# A minibinder for the DUF4430 domain-containing protein of Caerostris darwini

Target sequence: MQLLKHLTFCAADETLAVLLKGDDFKVPVQLSVYVKQEIVLDRNWRLKMPANSSFYDAIETVKSLDTNLGVVYSVFEGKPYISSLSGLQDDLETGMYWFTYVRKQESQEVPTLIEQSPVDFMVQPNQELILWYRAAQWSDE

Starting binder sequence: SAEEFKKAILFALKFLYKKAILKRPKSKKEAEELREKFIKFKDEIEALLDEYFELKAKGEDPSEVWEEIEEVFDEAEEVVNQ

Folding the sequences together gives this model.
């Protein structure tokens, strides 16, 4: 079994390398949408993303699958940030904003807030990518 | 148009608030104070924009009002960067 992995990984045959590029480098992720109001909207998609995909690419994939999702970006310093999804807008008056998080898929761990644009976050296998409409967090510490 | 310009200016302020909350305030009180500051900035900007376009409609020079708008944004950026 390890010898077959070494042959596959170290294969010099360009035909084999081409076949492996097509499917073996897809990255399984989950994209989830949460709304922290009185009603929790729980939408999720299980995706197989190309290698070197960003969180933004995952959002764009889901956007093409559900044309009524209503994703709106605002550009800041040349980079996109979610500013509206499903009719819920970033809103200073209510303090409700879209945030991006990541955690291991199928985990109950506290998600990690992503401070940068989703174009700068490269997805890894078995992550849950989270879009969350909620009030600002503060430090527990 | 005047409405589109106002929307763009107010959008920039809304995003500065988002930038500040992405850094996580240290407490619930600090988070609430931050939002209250930005609502006050918004109210100031709206009043200055009304004055700006009143002067333009009269054919008067609105540049001093614009400088006041820039000062509010400078203050908002200082809050974000602390």
């Amino acid at each position: 079994m390890q010898l077959l992995k070494h042959l596959t990984f170290c294969a010099a045959d360009e035909t084999l390398a081409v076949l492996l590029k097509g499917d073996d480098f897809k990255v399984p992720v989950q994209l989830s949408v949460y709304v922290k109001q009185e009603i929790v909207l729980d939408r999720n998609w299980r995706l197989k993303m190309p290698a070197n995909s960003s969180f933004y690419d995952a959002i764009e994939t889901v956007k093409s699958l559900d044309t009524n999702l209503g994703v709106v970006y605002s550009v800041f310093e040349g980079k996109p940030y979610i500013s509206s999804l499903s009719g819920l807008q970033d809103d200073l008056e209510t303090g409700m904003y879209w945030f991006t998080y990541v955690r291991k898929q199928e985990s109950q761990e506290v998600p990690t807030l992503i401070e940068q644009s989703p174009v700068d976050f490269m997805v890894q296998p078995n992550q849950e990518l989270i879009l969350w409409y909620r009030a600002a967090q503060w430090s527990d510490e | 148009s005047a409405e589109e310009f106002k929307k763009a200016i107010l959008f920039a302020l809304k995003f500065l608030y988002k930038k500040a909350i992405l850094k996580r305030p240290k407490s619930k009180k600090e988070a609430e104070e931050l939002r209250e500051k930005f609502i006050k900035f918004k109210d100031e900007i709206e009043a200055l924009l009304d004055e700006y376009f009143e002067l333009k409609a009269k054919g008067e020079d609105p540049s001093e009002v614009w400088e006041e708008i820039e000062e509010v944004f400078d203050e908002a950026e200082e809050v974000v960067n602390q």

All structures and outcomes described here were computed predictions, and none was measured in an experiment.

## The first helix and the adjoining loop

The first mutant carried Y17F, in the binder's first helix, where the tyrosine lay against target L92 and Y97. Put simply, the swap was predicted to make the binder stick much less tightly. Phenylalanine kept both neighbours, but binder K14 and I21 lost contact with target Y97, and binder R24 with target L113. The hydroxyl may have helped seat the helix, although no hydrogen bond from it to the target explained so large an effect.

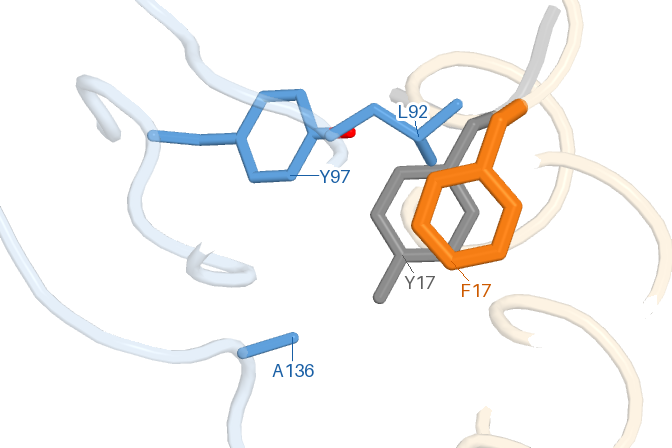
Y17F beside target L92, Y97 and A136, with the old side chain in gray, the new one in orange and target residues in blue. Only one of the repeated predictions is pictured each time, with dashes for its possible hydrogen bonds; the text goes by what most predictions agree on, which may be fewer bonds.

P25F replaced a proline in the binder's loop whose backbone was hydrogen-bonded to that of target S139. With this swap introduced, binding was expected to weaken. The phenylalanine found no lasting partner, and the backbone bond disappeared. Proline restricts the backbone, so it probably held the loop in a shape suited to S139.

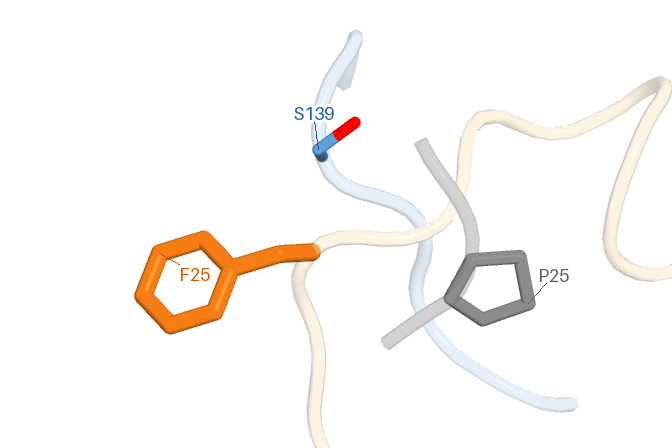
P25F near target S139, with the old binder superimposed on the new pose.

K18V exchanged a first-helix lysine that formed a salt bridge with target D90, hydrogen-bonded to the backbone of target I82 and W98, and rested on target Y97. Modelled with the target, this mutant was seemingly a much weaker binder. It could not be placed reliably, leaving its contacts unknown. A short, uncharged valine presumably could neither reach nor satisfy the polar groups that had surrounded the lysine's tip.

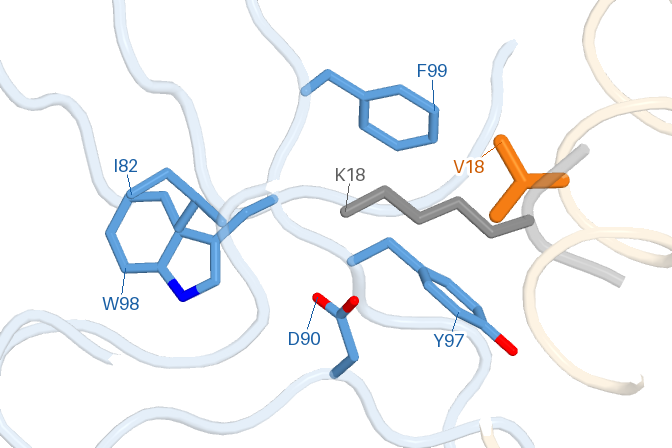
K18V with target I82, D90, Y97, W98 and F99.

F11N altered an earlier position in the same helix, where the ring leaned on target S74. In short, the swap was predicted to tighten binding, and this mutant became the best design so far. The asparagine made no persistent contact, while binder K26 gained a backbone hydrogen bond with target D140. A small polar residue may have suited the serine's surroundings better than a large nonpolar ring, though the local contacts did not establish this.

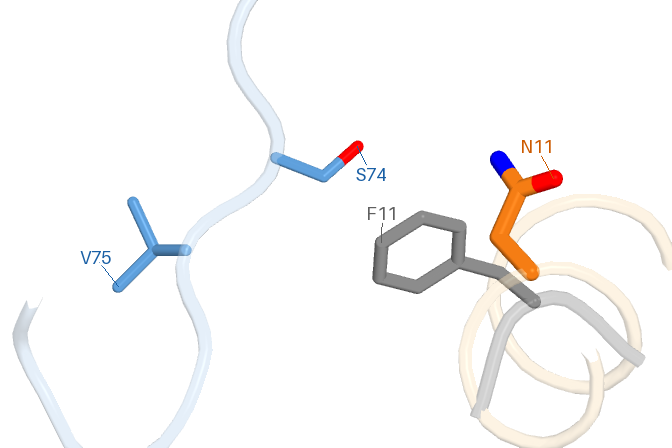
F11N beside target S74 and V75.

The next mutant added F15M, K18F and A31F. Binder F15 had touched target S74 and F76, K18 had held its polar network around target D90, and A31, in the second helix, had grazed target W138. When these swaps were introduced, computed binding weakened. M15 added target Y81, F18 lay against target Y81, Y97 and F99, and F31 met target A136 and W138. The extra nonpolar contact probably failed to repay the lysine's lost salt bridge and hydrogen bonds, although the swaps were not tested separately.

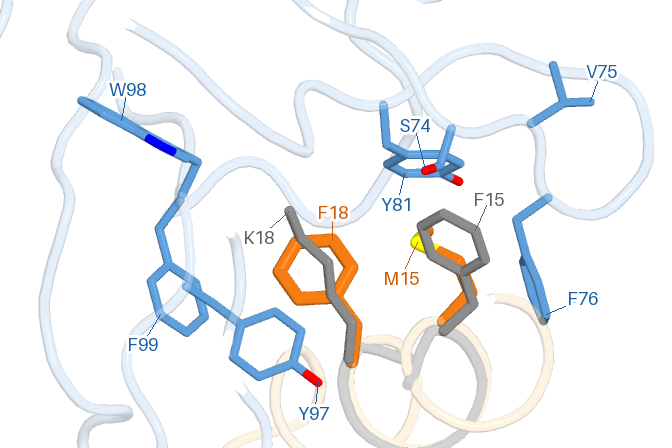
K18F and F15M among target S74, F76, Y81, Y97 and F99.

## Around target F99, W138 and S139

L22M, K26Y and A31G were made together. Binder L22 had rested on target F99 and E115, K26 had shared a backbone bond with target D140, and A31 had only brushed target W138. The modelled mutant appeared to be a stronger binder, and all three swaps were carried forward with F11N. M22 contacted target F99 and L113, Y26 lay on W138 and hydrogen-bonded through its backbone to target S139, and G31 remained marginal. Binder I21 also reached W138. Better enclosure of that tryptophan was a plausible reason, but no single swap could take the credit.

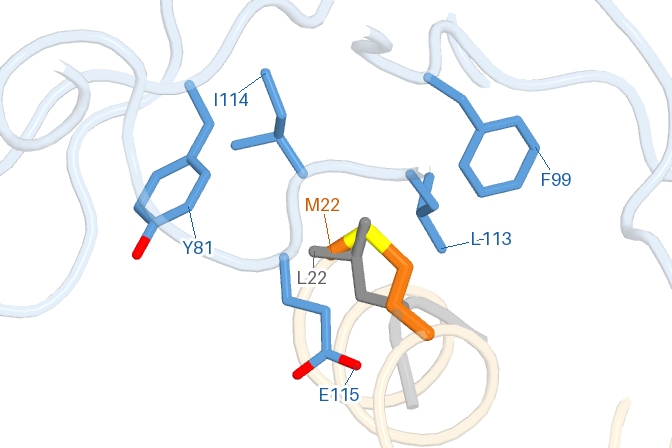
L22M with target F99, L113 and E115.

Another mutant combined F15M, S27V and K28F. Binder F15 had lain against target F76 and Y81, the S27 backbone had bonded to target S139, and K28 had touched target W138 while its backbone bonded to target D140. Put simply, the combination was predicted to stick far less tightly. M15 kept its aromatic neighbours and added target S74, and F28 stayed on W138, but the backbone bonds from positions 27 and 28 were gone. A poorer fit of the loop may have been responsible.

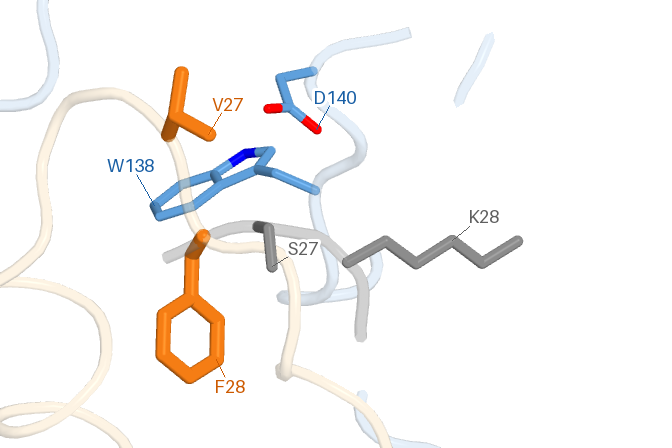
K28F and S27V near target W138 and D140, with the old binder superimposed on the new pose.

N11T, M22Y and Y26S followed. Binder N11 had skimmed target S74 and F76, M22 had met target F99 and L113, and Y26 had engaged target W138 and S139. With these swaps in place, binding was expected to weaken greatly. T11 stayed peripheral and Y22 added target E115, while S26 kept a bond to S139 but lost the backbone pairing and the W138 contact. Loss of the ring at 26 was one possible cause, and added bulk at 22 another.

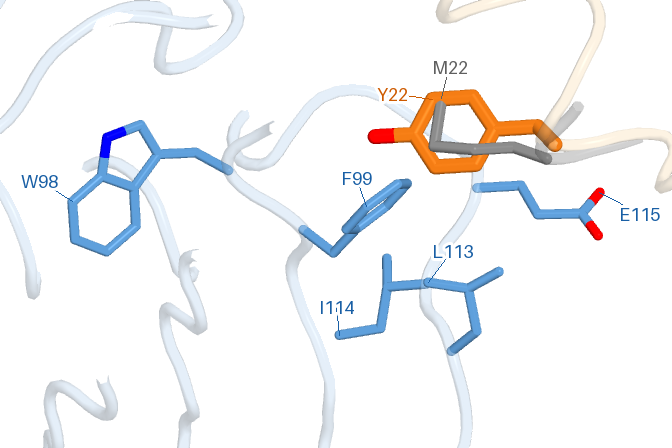
M22Y beside target F99, L113 and E115.

## The loop and the second helix

P25T, G31S and K42R spanned the binder's loop and second helix. The P25 backbone had bonded to target S139, G31 had sat at the edge of target W138, and K42 had touched target L92 and formed a salt bridge with target E93. Modelled in the complex, this mutant was seemingly a weaker binder. R42 kept the salt bridge. T25 touched W138 and S139 without the hydrogen bond, and binder I21 and Y26 both left W138, suggesting that the fit around the tryptophan had been disturbed.

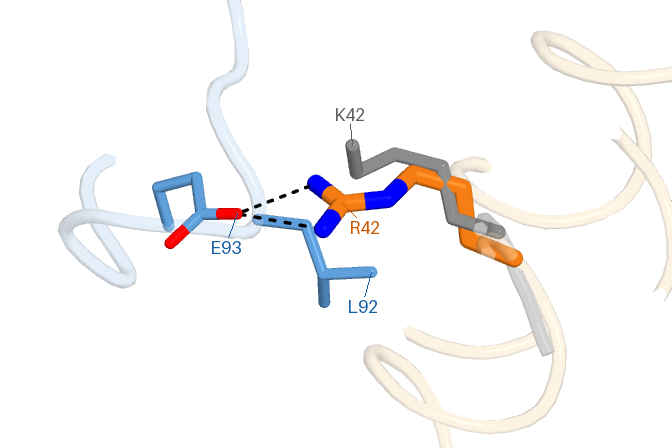
K42R with target L92 and E93.

S27T changed a loop serine whose backbone bonded to target S139. In plain terms, the binder was predicted to stick much as before, and the swap was not kept. Threonine preserved the bond and also touched target D140, but its extra methyl group apparently added little.

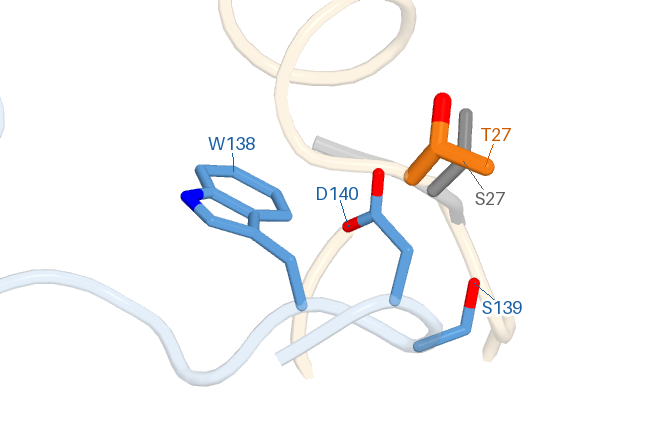
S27T near target W138, S139 and D140.

Y26E replaced the loop tyrosine that covered target W138 and bonded to target S139. Once this swap was introduced, predicted binding weakened. Glutamate retained the backbone bonds but lost the tryptophan contact, and binder M22 slipped off target L113. The ring therefore seemed to contribute in its own right, and a negative charge may also have been unwelcome near target D140 and E141.

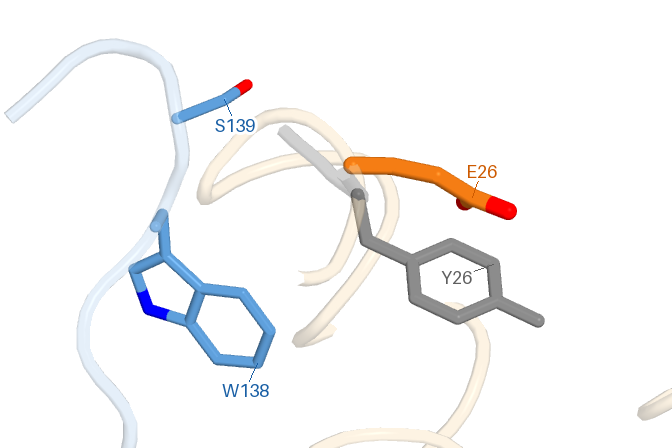
Y26E beside target W138 and S139.

## Along target D90, L92 and E93

K42I exchanged the second-helix lysine that lay on target L92 and paired with target E93. The modelled mutant seemed no different as a binder, and the lysine was retained. Isoleucine lost the salt bridge and scarcely reached L92, while binder K19 gained hydrogen bonds to target Y81 and E115. Either the bridge was worth little, as is common for exposed ion pairs, or changes elsewhere offset its loss.

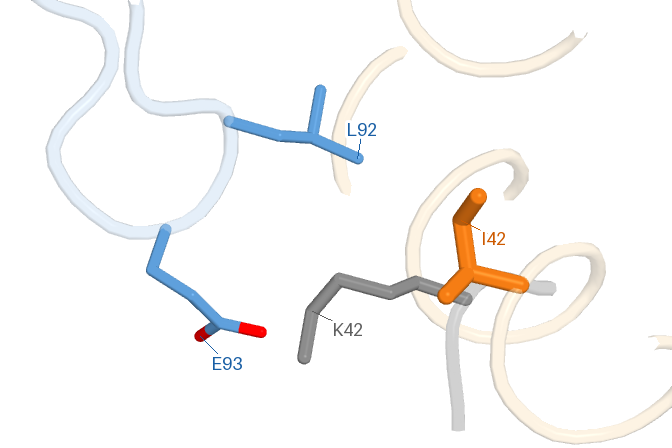
K42I with target L92 and E93.

K14I replaced a first-helix lysine that hydrogen-bonded to the backbone of target D90 and touched target L92. Put simply, the swap was predicted to make the binder stick more tightly, and it joined the best design so far. Isoleucine nestled against target D90, L92 and Y97. Burying a branched hydrocarbon there probably outweighed the loss of the lysine's hydrogen bond and of the one from binder K18 to target I82.

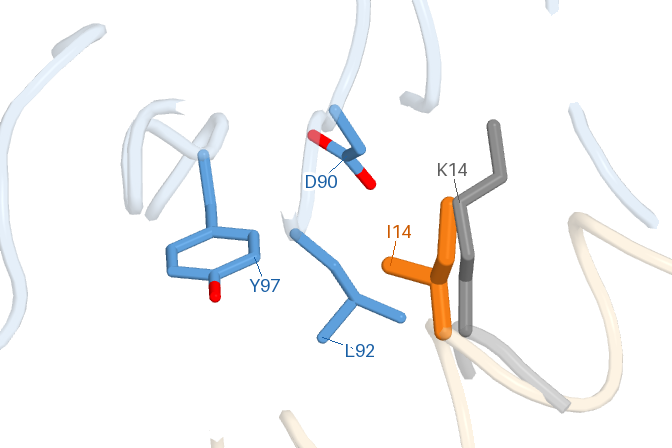
K14I among target D90, L92 and Y97.

I14V, G31M and K42N were then combined. Binder I14 had occupied that same patch, G31 had been just within reach of target W138, and K42 had engaged target L92 and E93. With these swaps introduced, binding was expected to fall sharply. V14 no longer reached target D90, and N42 lost the salt bridge. M31 contacted target A136 and W138, while binder I21 and Y26 lost their hold on the tryptophan. Methionine may have crowded them out, though the shorter side chain at 14 could also have mattered.

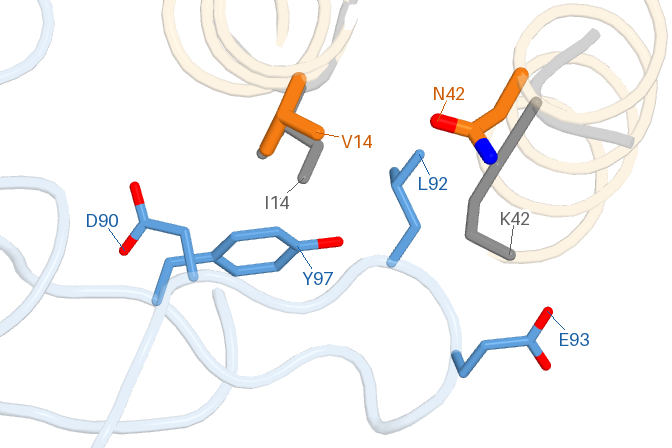
I14V and K42N with target D90, L92, E93 and Y97.

## Side chains facing target W138 and E93

Y26F removed the hydroxyl from the loop residue that met target W138 and S139. Modelled with the target, the mutant appeared to bind about equally well, and tyrosine stayed. Phenylalanine preserved the ring contact and the backbone bonds, which suggested that the hydroxyl was dispensable here.

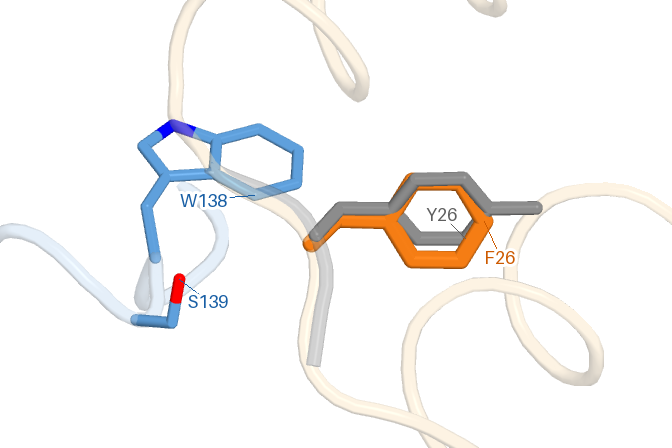
Y26F beside target W138 and S139.

I21T altered a first-helix isoleucine that rested on target W138. In short, predicted binding was about the same, and the swap was not adopted. Threonine kept that contact and added target A136, so a smaller, more polar branched residue apparently sufficed.

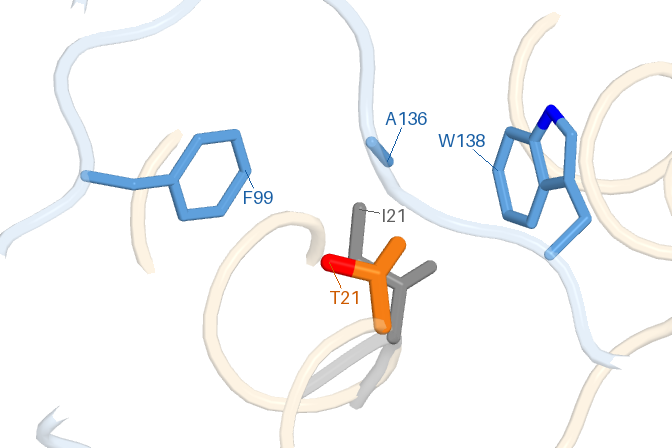
I21T with target F99, A136 and W138.

K42R was also made alone, at the lysine touching target L92 and paired with target E93. With arginine introduced, binding was expected to stay about the same, and the best design so far was unchanged. Arginine left L92 but lay along E93 and kept the salt bridge. This tolerance suggested that P25T or G31S lay behind the predicted weakening of the earlier mutant containing K42R.

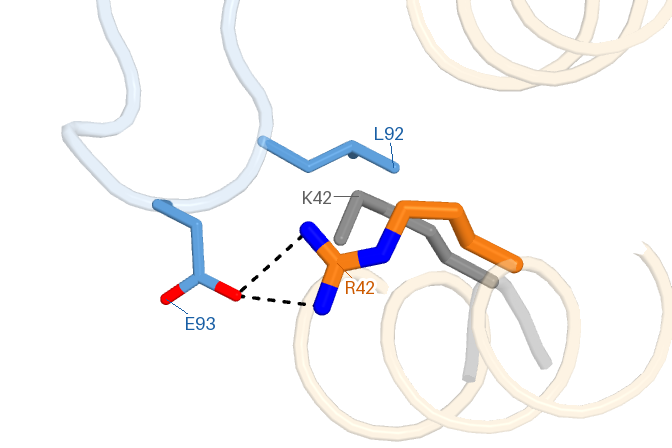
K42R beside target L92 and E93.

## The whole interface

The best design overall carried F11N, K14I, L22M, K26Y and A31G. It was predicted to bind far better than the starting design, and its interface was modelled with confidence.

Final binder sequence: SAEEFKKAILNALIFLYKKAIMKRPYSKKEGEELREKFIKFKDEIEALLDEYFELKAKGEDPSEVWEEIEEVFDEAEEVVNQ

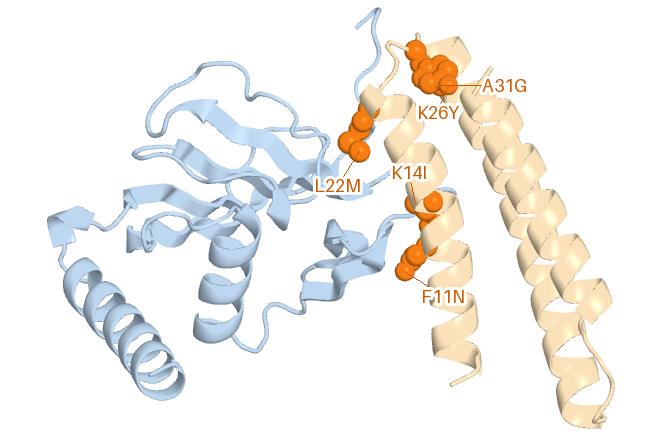
The final complex, with the target in pale blue, the binder in pale orange and side chains that differ from the start as orange spheres.

In the binder's first helix, the predictions favored a lysine at 18, paired with target D90 and bonded to the backbone of target W98, amid largely nonpolar neighbours. These were isoleucine at 14 and tyrosine at 17 against target L92 and Y97, phenylalanine at 15 against target F76 and Y81, and methionine at 22 against target F99 and L113, although positions 15 and 22 were never varied alone. Asparagine was preferred to phenylalanine at 11, and in the final model it hydrogen-bonded to target S74.

In the loop, the predictions favored proline at 25, an aromatic ring at 26 against target W138, and a backbone able to bond with target S139. Binder R35, F38 and I39 gathered around target L92 but went untested, while positions 21, 27 and 42 tolerated the single swaps tried. The changes to avoid, by these predictions, were replacing binder K18 or P25, removing the hydroxyl of Y17, and putting an acidic residue at 26. Larger side chains at 31 also looked unfavorable, though they appeared only alongside other swaps.